# Side chains at a minibinder's interface with shikimate kinase

The target is shikimate kinase from Rhodococcus jostii.

Target sequence: MAPKAVLVGPPGAGKSTIGRRLAQALDLPLFDTDVAVEEEAGRTIAEIFVQEGEPAFRALEEEIVRKAIESHEGIVSLGGGSILSERTRELLKGHTVIYLEISVAEGLKRTGTNTARPLLAGGDPRQKYTELMRKRRPLYRQVASIRIRTDGRSPARVVQQLVAKLAE

Starting binder sequence: PNFDAAFYLDPEDPSIVRLAYVFEKGGERRVLILRFKGGKVTLEEIPAAEFPDPPPDARQVEESERIENIIFLHELFVNN

Nothing here comes from an assay: every structure and every effect on binding is a computed prediction.

## The helix and the sheet

Swapped into the starting design, I67->D + E75->D is predicted to impair binding. Both changes lie in the binder's helix, one replacing a hydrocarbon with an acid and the other shortening an existing acid. Neither design can be placed reliably on the target, so contacts cannot explain the loss. The starting design remains the incumbent, the best design so far.

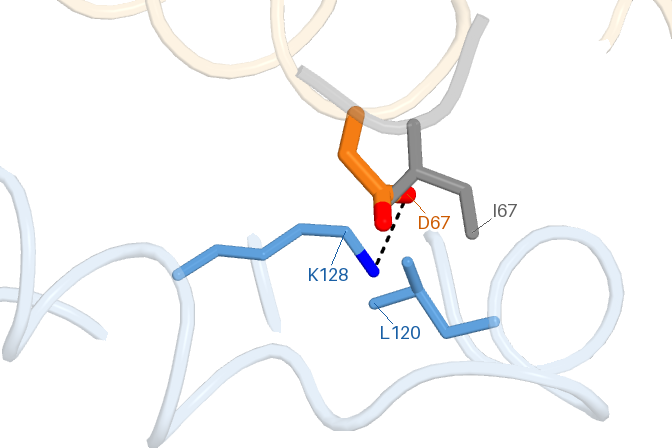
Binder change I67->D near target L120 and K128, with the old binder laid onto the new pose (old side chain gray, new one orange, target residues blue). Here and below, any dashes link polar atoms that lie close in one sampled model; the text follows the consensus of the predictions, so the two can differ.

Introduced into strand 2 of the binder, V17->I gives a predicted affinity that is roughly conserved. The side chain gains a carbon and stays branched and nonpolar. The binding geometry is still uncertain, and V17 is retained.

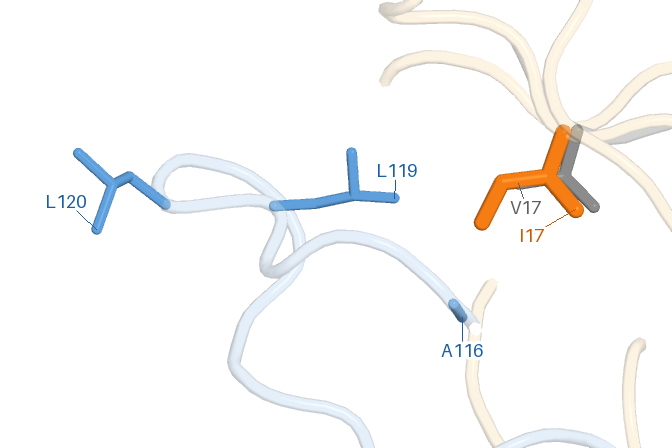
Binder change V17->I, with target A116, L119 and L120.

With L32->Q in place on strand 3, the target is predicted to be engaged better than by the incumbent. The binder now has a well-defined placement, in which Q32 rests against target T44 and hydrogen-bonds to both T44 and E47. Leucine's side chain cannot make these bonds, so an amide probably suits this polar patch better. This candidate becomes the incumbent.

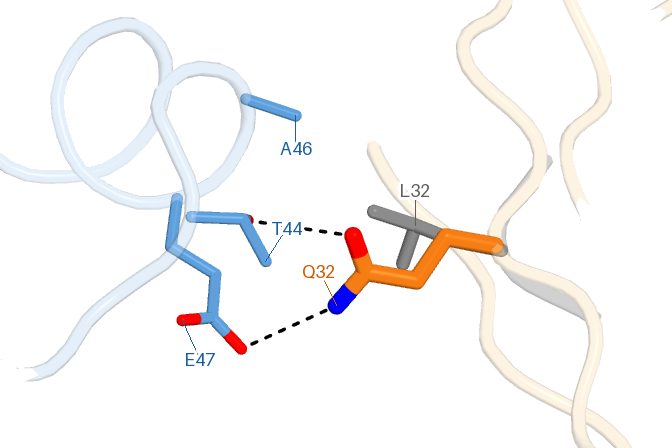
Binder change L32->Q, with target T44, A46 and E47.

Within the binder, L34->P + L76->S greatly decreases the computed affinity. In the incumbent, L34 on strand 3 touches target A46, while L76 in the helix lies against target P125 and K128, with a backbone hydrogen bond to the latter. The candidate has no dependable placement. Proline may distort the strand and serine gives up nonpolar surface, but their effects cannot be separated. Both leucines stay.

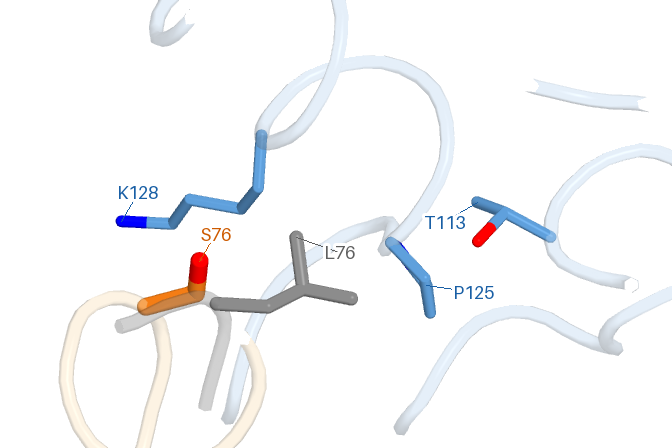
Binder change L76->S, with target T113, P125 and K128.

## Along the helix and out to a loop

Swapped into the incumbent, F72->Y leaves predicted binding about the same. Either ring reaches from the helix to target P11, T111, T113, Y129 and L132. Tyrosine adds a hydrogen bond to T113, and binder F77 picks up target L120, without evident benefit. A new hydrogen bond may only repay the cost of taking its partners out of water. F72 stays.

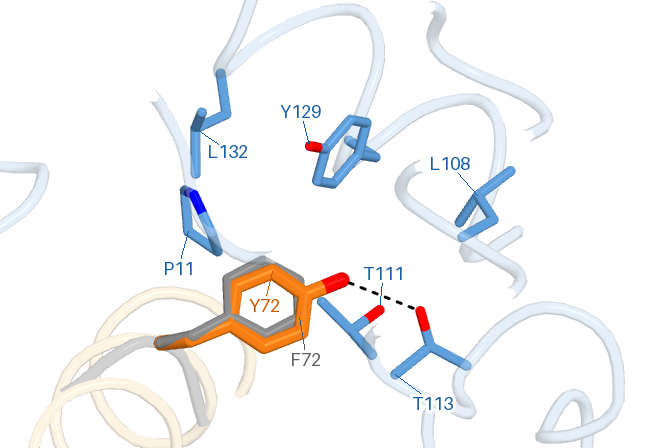
Binder change F72->Y, with target P11, T111, T113, Y129 and L132.

Introduced into the helix, N69->Q gives an improved modelled affinity. Both amides only graze target T111, so the contacts do not explain the gain. Glutamine generally favors a helix more than asparagine does, which could contribute. The change is carried forward.

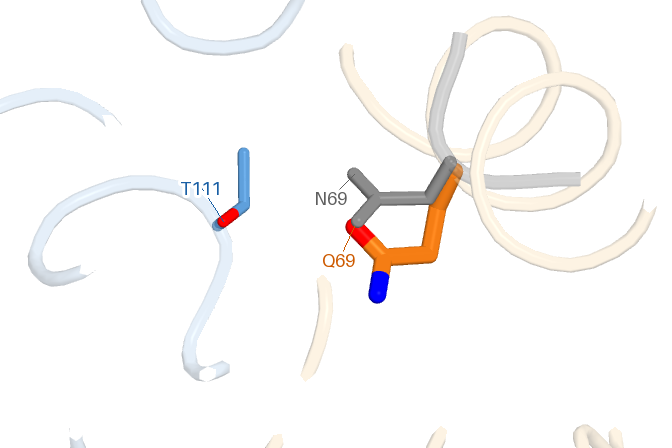
Binder change N69->Q, beside target T111.

With F77->R in place, the target is expected to be engaged worse than by the incumbent. F77, near the end of the helix, lies against target G122. Arginine finds no lasting partner, and binder F7 loses its contact with target G112. A flexible, charged side chain seems a poor substitute for nonpolar surface here, and the change is dropped.

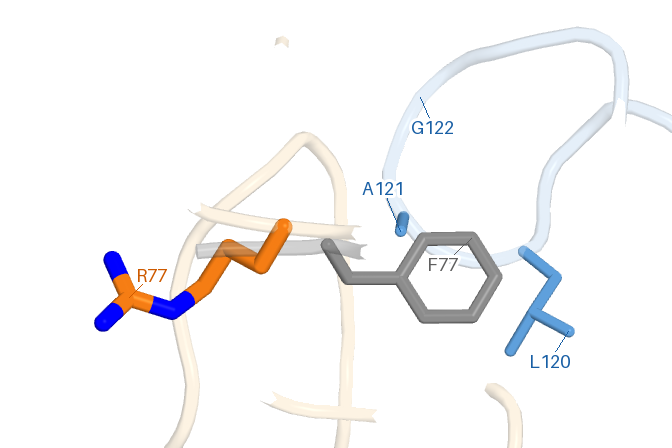
Binder change F77->R, with target L120, A121 and G122.

Within a loop of the binder, S15->M makes little difference to predicted affinity. Serine brushes target A121, methionine brushes target L120, and binder F77 loses touch with target G122. Position 15 appears too peripheral for the larger side chain to help, and the incumbent stands.

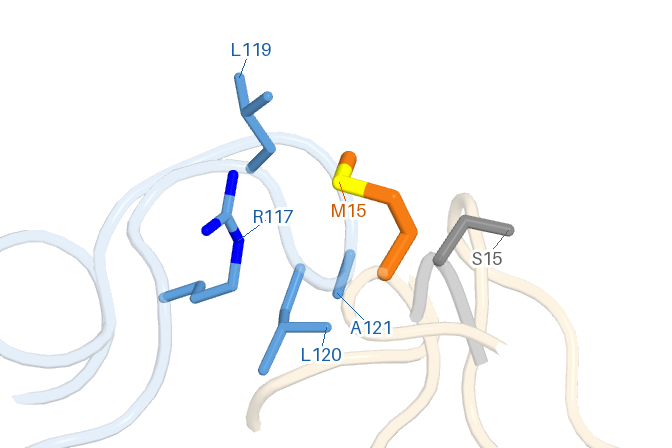
Binder change S15->M, with target R117, L119, L120 and A121.

Swapped into the incumbent's helix, H74->V does not appreciably alter computed binding. Both residues sit against target F49, although the candidate loses the contact between binder F7 and target G112. Meeting F49 apparently does not require histidine's ring or its polar atoms. H74 is kept.

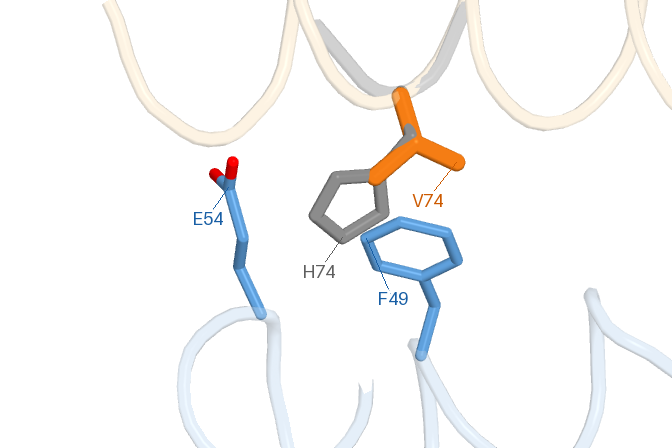
Binder change H74->V, with target F49 and E54.

## Nonpolar side chains on strand 3 and the helix

Introduced into strand 3, L34->K gives a predicted affinity that is severely compromised. Leucine rests on target A46, whereas the lysine candidate has no reliable placement. Covering alanine's methyl group with lysine would probably bury a charge. This single change shows that position 34 is sensitive in its own right, consistent with the earlier pair containing proline. L34 stays.

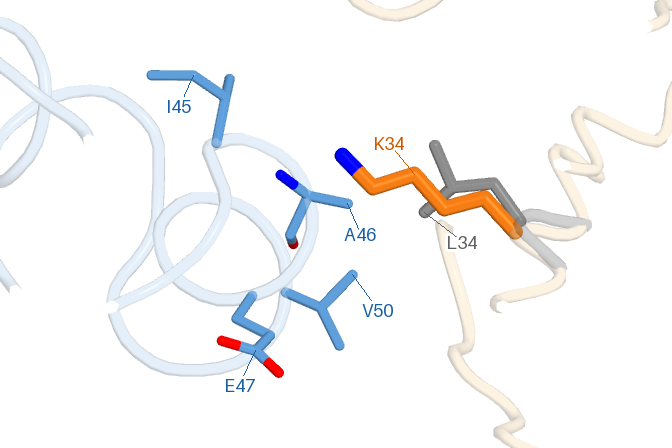
Binder change L34->K, with the candidate laid onto the earlier design's pose beside target I45, A46, E47 and V50.

With F77->M in place, the target is modelled as being engaged about as well as by the incumbent. The helix trades phenylalanine's contact with target G122 for methionine's with target L120. Set beside the arginine result, this suggests that nonpolar character matters more here than an aromatic ring. The incumbent keeps F77.

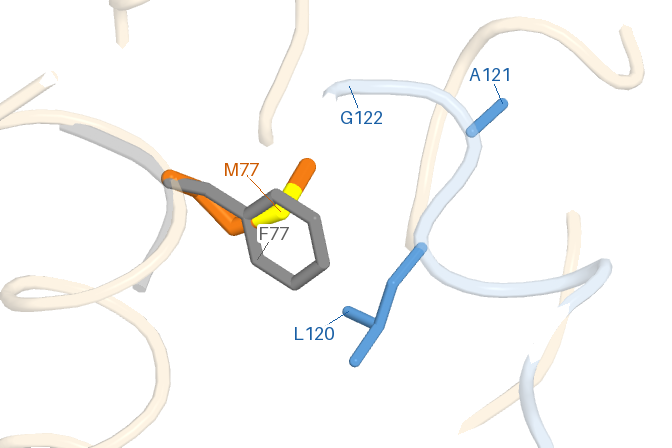
Binder change F77->M, with target L120, A121 and G122.

Within the helix, I71->R decreases the binder's predicted affinity. Isoleucine nestles against target F49 and F57. Arginine keeps F49, reaches target G79 and forms salt bridges with target D34 and E61, while binder H74 gains contact with target E54. However, the arginine gives up F57 and approaches the positive charge of target R58. Lost hydrophobic packing and repulsion plausibly outweigh the salt bridges, and I71 remains.

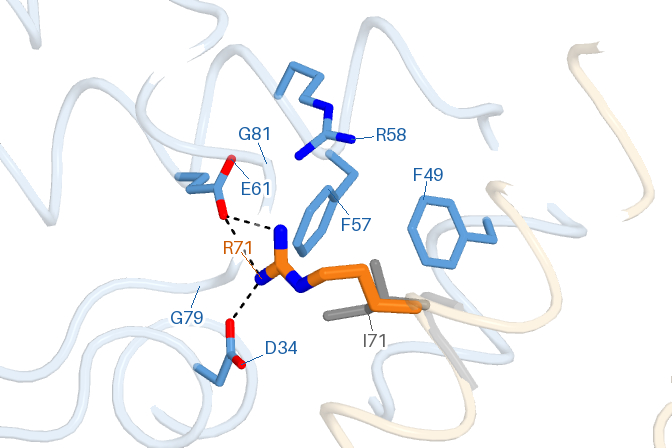
Binder change I71->R, with target D34, F49, F57, R58, E61 and G79.

Swapped into the incumbent, I67->R boosts predicted binding by a large margin. Both side chains extend from the helix along target D34, V35, E38 and I45, but arginine also forms a salt bridge with E38. Binder R66 gives up its own bridge to E38, and binder F77 leaves target G122. Arginine's hydrocarbon stem likely preserves the packing while its tip complements the acidic patch. That reading also fits the loss with aspartate here, although that change was not made alone. This candidate becomes the incumbent.

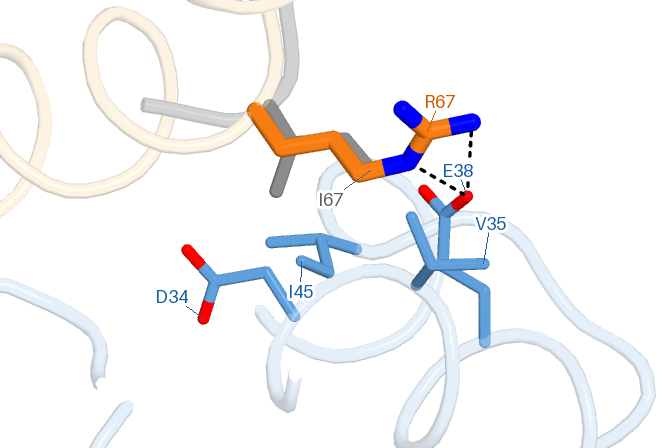
Binder change I67->R, with target D34, V35, E38 and I45.

## Strand 2, a loop and the far end of the helix

Introduced together, F23->I + F72->A give an improved computed affinity. On strand 2, I23 keeps phenylalanine's contact with target T44. In the helix, A72 retains only target P11, giving up T111, T113, Y129 and L132.

Elsewhere, binder F7 and V17 gain target A116, and V17 also meets target P118. Binder Y21 loses its hydrogen bond to target T44 and its contact with A46, and the backbone hydrogen bond between binder L76 and target K128 disappears. Less bulk may let the binder settle differently, but neither change can be credited alone. Both are carried forward.

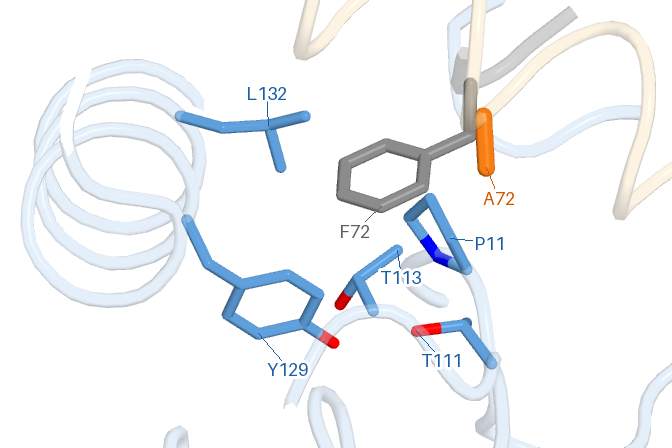
Binder change F72->A, with target P11, T111, T113, Y129 and L132.

With R59->G + L76->I in place, the target is predicted to be engaged worse than by the incumbent. From a binder loop, R59 hydrogen-bonds to the backbone of target K109 and R110 and touches G112, whereas glycine makes no persistent contact. In the helix, L76 meets target K128, Y129 and L132, while isoleucine reaches only P125.

Binder F7 and V17 also lose target A116, and binder L9 loses target P118. Binder I70 gains target F49, but binder E68 comes near the like-charged target D34. Either the lost loop anchor or the altered branching at position 76 could be responsible, and neither change is kept.

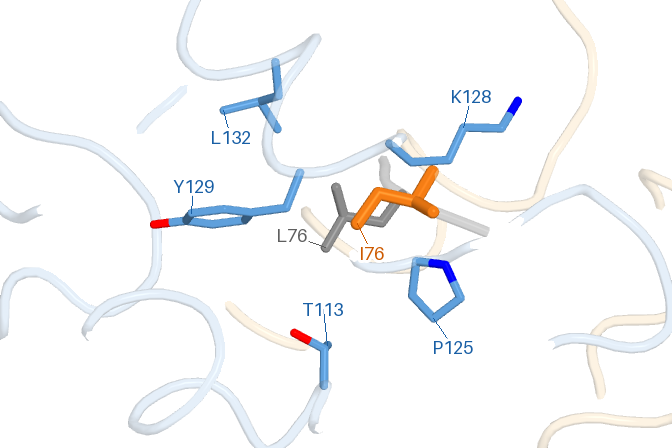
Binder change L76->I, with target P125, K128, Y129 and L132.

## The interface as a whole

The best design carries F23->I + L32->Q + I67->R + N69->Q + F72->A. It has a confidently modelled interface and is predicted to bind far better than the starting design.

Final binder sequence: PNFDAAFYLDPEDPSIVRLAYVIEKGGERRVQILRFKGGKVTLEEIPAAEFPDPPPDARQVEESERREQIIALHELFVNN

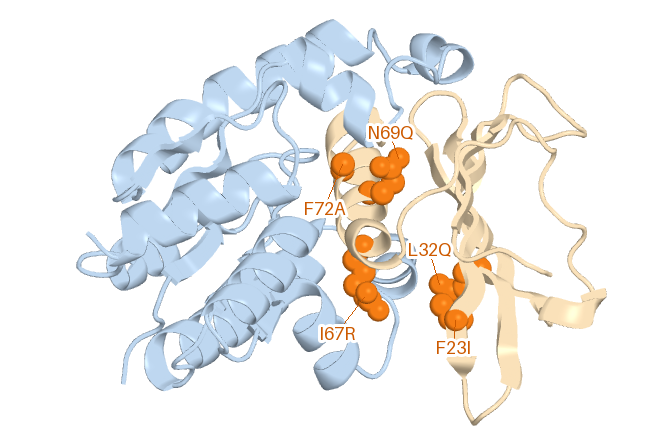
The whole final complex, with the target pale blue, the binder pale orange and the side chains that differ from the start as orange spheres.

On the binder's sheet, the predictions favor a hydrogen-bonding glutamine at 32, facing target T44 and E47, and a nonpolar leucine at 34, over target A46. On its helix, they favor arginine at 67 beside target E38, glutamine at 69, and hydrophobic isoleucine at 71 against target F49 and F57. Paired changes give less direct support for the smaller I23 and A72, and for keeping R59 and L76. Binder positions 15, 17 and 74 tolerate the alternatives tried, and 77 accepts either phenylalanine or methionine.

The predictions disfavor positive charge at binder positions 71 and 77, and above all at 34. Proline at 34 and aspartate at 67 or 75 are also suspect, though each appears only in a pair. Against this target, a new salt bridge looks most useful where the side chain also preserves the existing packing and stays clear of like charges.